The starting design was an 81-residue minibinder whose three helices lay against a mostly helical surface of the target, a nucleoid-associated protein from the canis group.

Target sequence: MYSSDQLSNLQEMIKKKFSDFQEHQKSQIFEGSSLGGKVSVKISVSNMVSYQVVEVKLDPSLLQEKAILIEDLIKAALNDALKKSSDYNKNLVGSLLSFGI

Starting design: SSKPEQAREFRRGIREVHRDVSALLRQIIAENGGKLSKDFAQELKDVIRKEIDEFGKQYTDGFRKVPKQFQNKLFDVLDNN

All structures and effects on binding are a prediction model's estimates, presumably reasonable but not measured. Binder helices 1 and 2 ran along the target's N-terminal helix, covering its hydrophobic Leu7, Leu10, Ile14, Phe18 and Phe21. Beside this stripe, binder Asp20 and Glu51 formed salt bridges with target Lys17 and Lys15, respectively. Helix 3 and the beginning of helix 1 met the target's C-terminal region. Each mutant was made from and compared with the working design, the best so far.

The R11V/I28T/E51D mutant ranked worse than the starting design. Binder Asp51, one carbon shorter than glutamate, lost the hydrogen bond to target Gln11 and the salt bridge to Lys15, while binder Thr28 shifted from target Gln6 to Leu10. Binder Val11 still reached target Leu96. The lost polar bonds were a plausible cause, although no substitution was isolated.

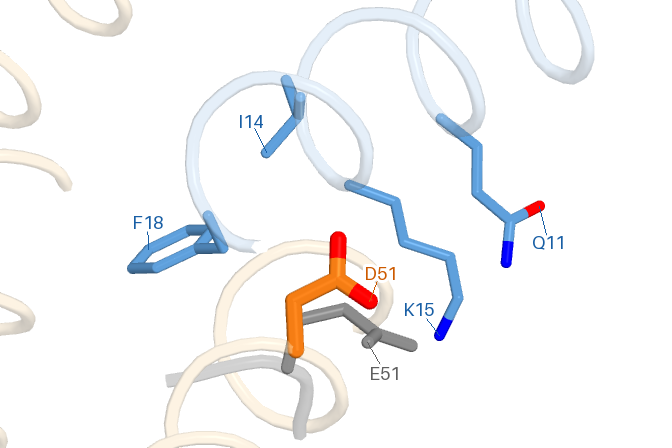
E51D beside target Gln11, Ile14, Lys15 and Phe18, with the old side chain gray, the new one orange and target residues blue. Each close-up shows one of several predicted models, with close polar atoms joined by dashes; the text counts only contacts that most of the models share.

E9N/V47W/F55Y ranked far worse, and the binder could not be placed reliably. Binder Glu9 had made no steady contact, whereas Val47 had rested against target Leu10 and Gln11, and binder Phe55 against target Phe18, Phe21 and Gln22. Added bulk, especially tryptophan's, may have crowded these sites.

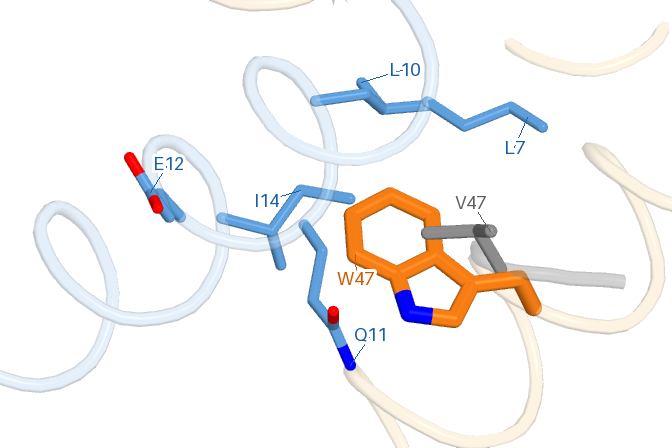
V47W, laid onto the earlier design's pose, near target Leu7, Leu10, Gln11 and Ile14.

With F40T/E43F/L44M, the modelled interaction became far weaker, leaving no dependable arrangement. All three original side chains had touched target Leu7, and binder Phe40 had also covered target Ser3 and Gln6. Reshaping this cluster probably spoiled its fit.

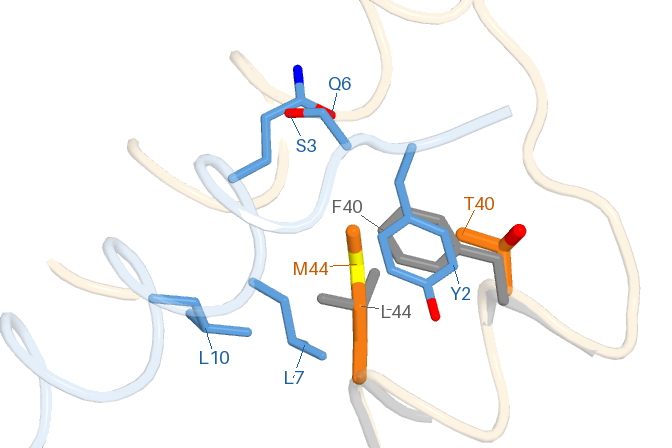
L44M and F40T beside target Ser3, Gln6, Leu7 and Leu10.

F10Y/T60S/G62A left the ranking about the same and was not kept. Binder Tyr10 retained phenylalanine's contacts and added target Leu92, while binder positions 60 and 62 remained peripheral. Elsewhere the salt bridge to target Lys15 disappeared, so gains and losses may have cancelled.

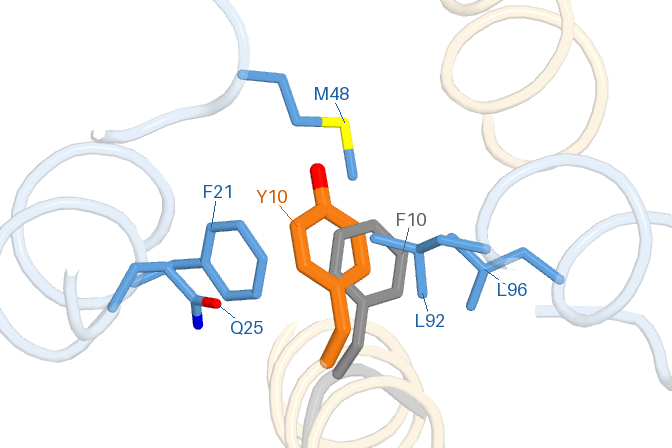
F10Y among target Phe21, Gln25, Met48, Leu92 and Leu96.

V47N/E51L was predicted to destabilize the complex greatly, and its contacts could not be assigned. The pair exchanged polarities on binder helix 2: asparagine replaced a nonpolar neighbor of target Leu10, and leucine could not reproduce glutamate's bonds to target Gln11 and Lys15. Either mismatch could have contributed.

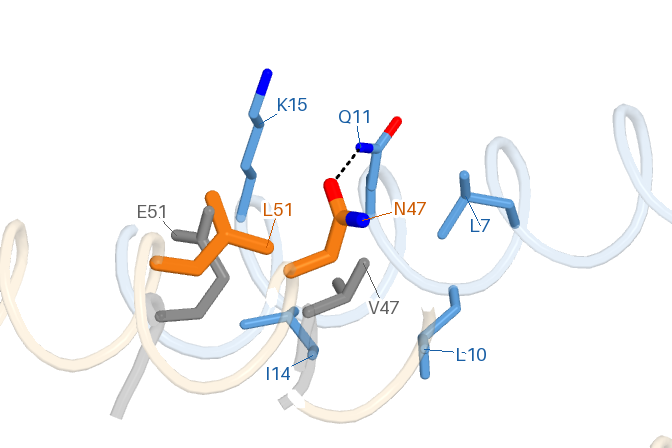
E51L and V47N near target Leu10, Gln11, Ile14 and Lys15.

The L24S/Y59L mutant ranked far worse and had no trustworthy placement. Binder Leu24 had covered target Asn9, Leu10 and Met13, and binder Tyr59 had leaned on target Met48. Both replacements were smaller, which likely removed packing at two separate sites.

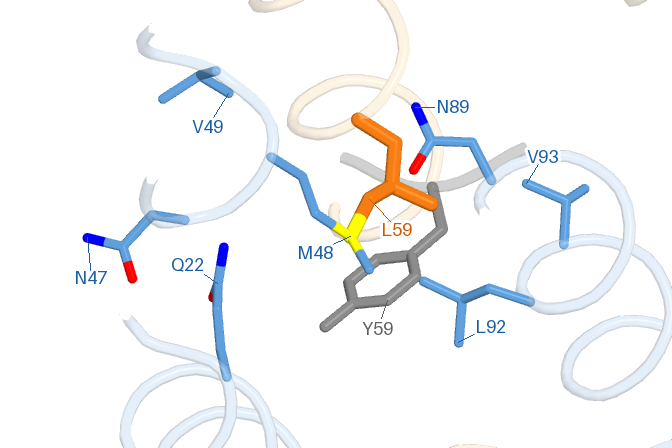
Y59L near target Gln22, Asn47, Met48 and Val49.

R11N/L24F/I28N made the modelled interaction much weaker, with the binding geometry uncertain. Binder Arg11 and Ile28 had contacted target Leu96 and Gln6, respectively, and asparagine offers less nonpolar surface for either role. A rigid ring at binder position 24 may also have fitted poorly against target Leu10 and Met13.

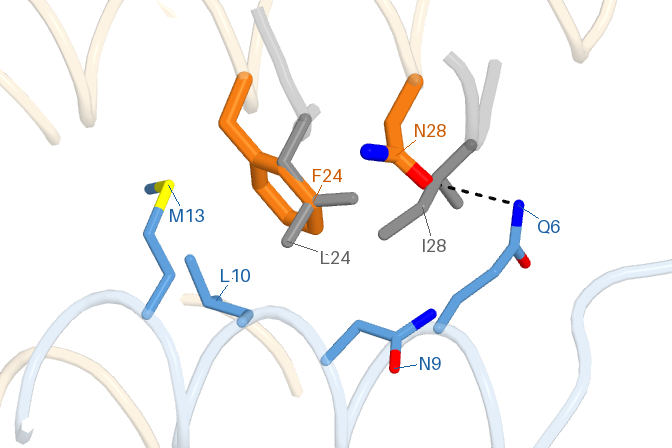
L24F and I28N beside target Gln6, Asn9, Leu10 and Met13.

K3V/T60P ranked far better and became the working design. Binder Lys3 had reached only target Tyr88, whereas valine lay against Tyr88, Asn91 and Leu92, a largely nonpolar patch that plausibly suits a compact, uncharged side chain. Nearby, binder Ser1 gained hydrogen bonds to target Gln28 and Tyr88. Binder Pro60 only grazed target Met48 and Val49 but may have stiffened its own loop, so the gain could not be assigned to either substitution alone.

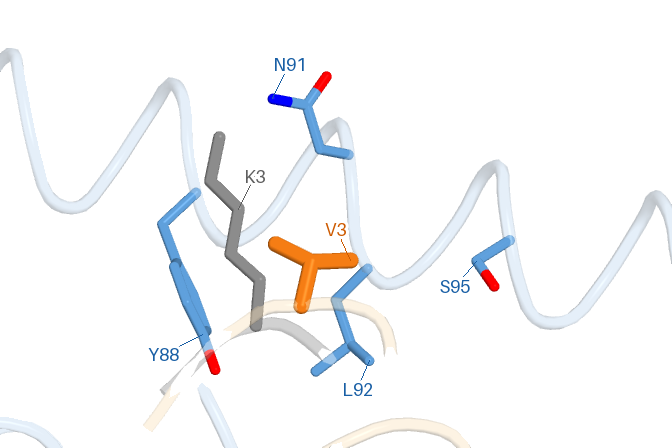
K3V beside target Tyr88, Asn91, Leu92 and Ser95.

Adding A7M/R11I/I14L weakened the modelled interaction. Binder Met7 gained contacts with target Tyr88, Asn91 and Leu92, and binder Leu14 stayed against target Phe21. However, binder Ile11 lacked arginine's hydrogen bonds to the backbone of target Ser95 and Gly100, and binder Ser1 lost its bonds too. The extra packing apparently did not compensate.

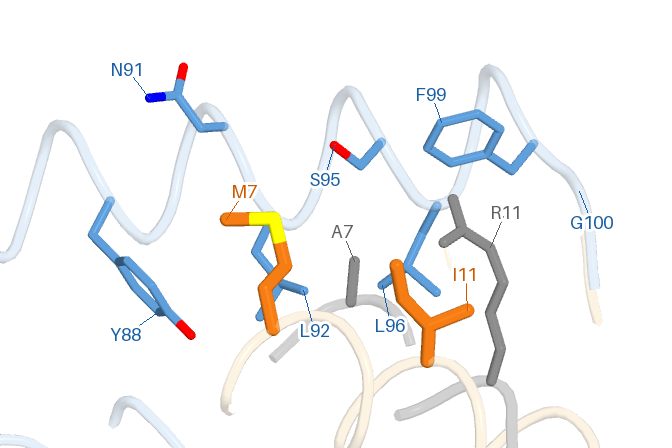
R11I and A7M near target Tyr88, Leu92, Ser95, Leu96 and Gly100.

S2E/I14G/E51K was predicted to be strongly destabilizing. Binder Gly14 gave up close contact with target Phe21 and Ile101, and glycine also tends to loosen helices. Binder Lys51 reversed the charge facing target Lys15, ending the salt bridge, while binder positions 1 and 2 lost their hydrogen bonds. Any of these changes could have mattered.

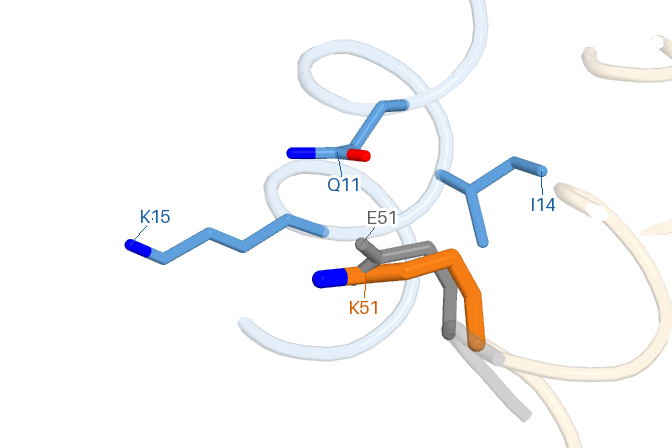
E51K beside target Gln11, Ile14 and Lys15.

With F10Y/I14L/F70L, the modelled interaction grew stronger, and all three substitutions were carried forward. Binder Phe10 had touched target Phe21 and Leu96, and tyrosine extended this to Gln25, Met48 and Leu92, a mixed surface that may suit a ring with a polar tip. Binder Leu14 kept target Phe21 and Ile101, and binder Leu70 kept target Phe18. F10Y and I14L had each appeared earlier in mutants that brought no gain, so only the combination could be credited.

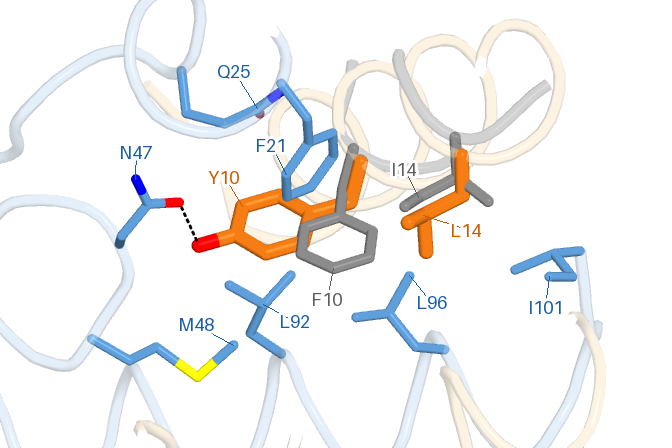
F10Y and I14L among target Phe21, Gln25, Met48, Leu92, Leu96 and Ile101.

E31L/F55Y/K65I ranked worse than this new working design. Binder Leu31 could not keep glutamate's hydrogen bond to target Gln6, and binder Tyr55 lost contact with target Phe21. These losses, with reduced packing at binder Tyr10, seemingly outweighed the closer contact of binder Ile65 with target Leu97.

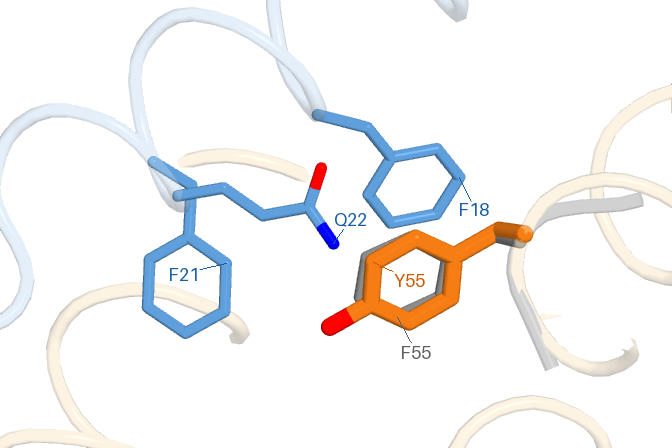
F55Y beside target Phe18, Phe21 and Gln22.

For D20P/Q69H, the prediction was a far less stable complex with no reliable orientation. Binder Asp20 had paired with target Lys17, and binder Gln69 had hydrogen-bonded to the backbone of target Ile101. Proline removed the charge and probably distorted helix 1, although histidine's share remained unknown.

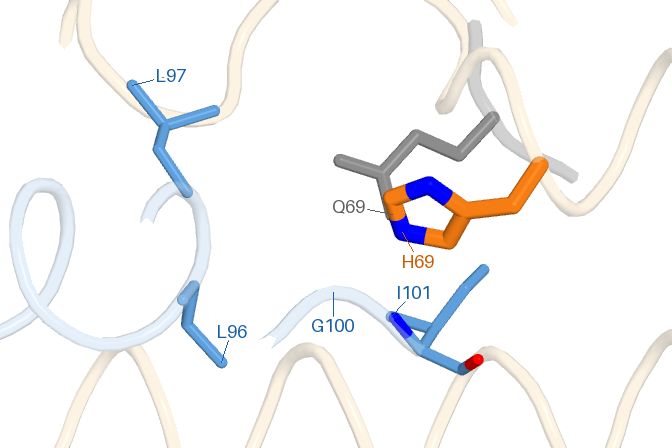
Q69H, laid onto the earlier design's pose, near target Leu96, Leu97, Gly100 and Ile101.

F40V/K50R/F55D sharply weakened the modelled interaction. Binder Val40 touched target Tyr2 and Leu7 but no longer Ser3 or Gln6. Binder Asp55 hydrogen-bonded to target Gln22 but gave up Phe18 and Phe21. Because binder position 50 was hardly involved, removal of the two aromatic rings was the likelier cause.

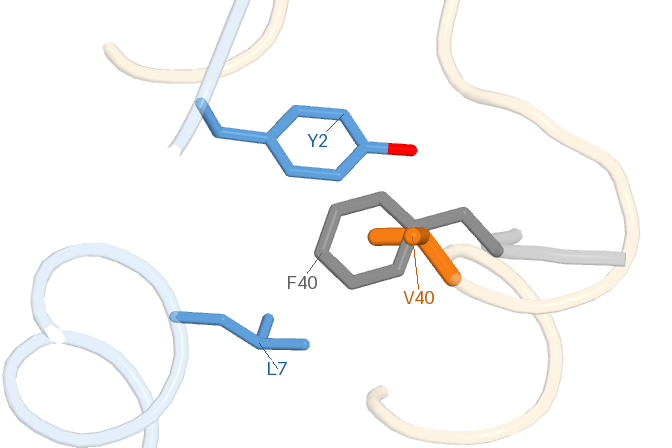
F40V, with the old binder laid onto the new pose, beside target Tyr2 and Leu7.

The E9D/V47I mutant ranked about level with the working design, which was retained. Binder position 9 stayed at the fringe, and Ile47, like valine, met target Leu7, Leu10 and Gln11. This site appeared to tolerate a slightly larger aliphatic side chain.

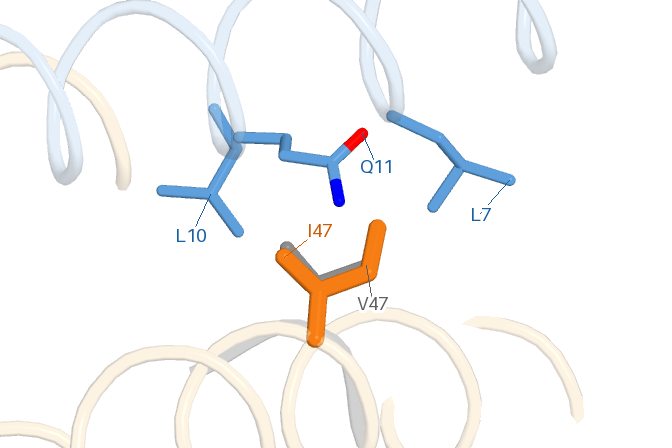
V47I beside target Leu7, Leu10 and Gln11.

V3K/Y10F/Y59L ranked far worse. Binder Lys3 merely brushed target Tyr88, and the hydrogen bonds of binder Ser1 vanished. Binder Leu59 kept target Met48 but lost Asn47, Val49 and the hydrogen bond to Gln22. Binder Phe10 preserved all of tyrosine's contacts, which suggested that positions 3 and 59 mattered more.

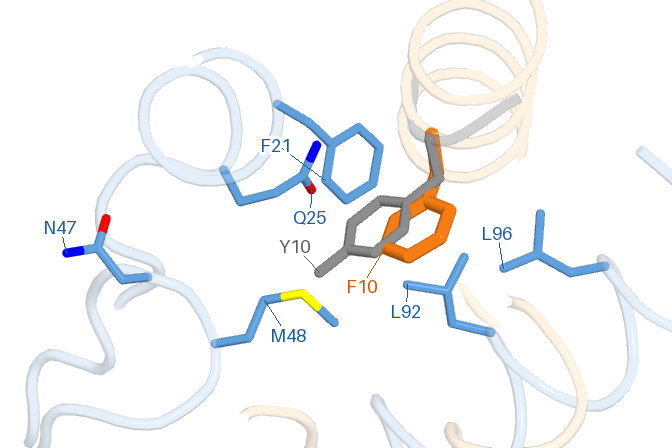
Y10F among target Phe21, Gln25, Met48, Leu92 and Leu96.

E9A/Y59F/K73R was predicted to destabilize the complex. Binder Ala9 remained marginal, and Arg73 kept lysine's hydrogen bond to the backbone of target Ile101. Binder Phe59 preserved the ring's packing but lacked the hydroxyl that had bonded to target Gln22, the most evident explanation, though one not tested separately.

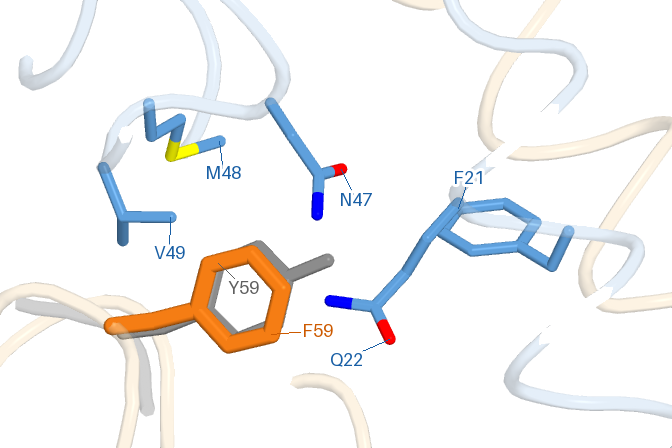
Y59F near target Gln22, Asn47, Met48 and Val49.

The best design overall carried K3V/F10Y/I14L/T60P/F70L and ranked far better than the start, with a confidently predicted interface.

Final design: SSVPEQAREYRRGLREVHRDVSALLRQIIAENGGKLSKDFAQELKDVIRKEIDEFGKQYPDGFRKVPKQLQNKLFDVLDNN

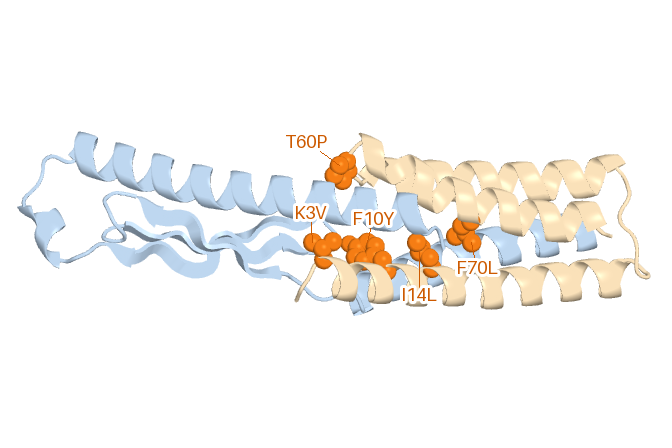
The whole final complex, with the target pale blue, the binder pale orange and the side chains that differ from the start as orange spheres.

Although substitutions were only assessed in groups, the predictions favored a binder that covered the target's N-terminal hydrophobic stripe with closely fitting side chains. On the binder, this meant leucine at positions 24 and 44, valine or isoleucine at 47, leucine or isoleucine at 14, and phenylalanine at 40 and 55. Along the edges, they favored binder Asp20 and Glu51 opposite target Lys17 and Lys15, and hydrogen bonds from binder Glu31 and Tyr59 to target Gln6 and Gln22.

Against the target's C-terminal region, the preferred binder had a compact, nonpolar Val3 beside a hydrogen-bonded N-terminus, an aromatic ring at position 10, and Arg11 reaching the target backbone, with Pro60 possibly steadying its loop. The predictions disfavored mutants that put proline or glycine in the middle of helix 1, shrank the hydrophobic contact residues, made them polar or much bulkier, or shortened, neutralized or reversed the charge of binder Glu51.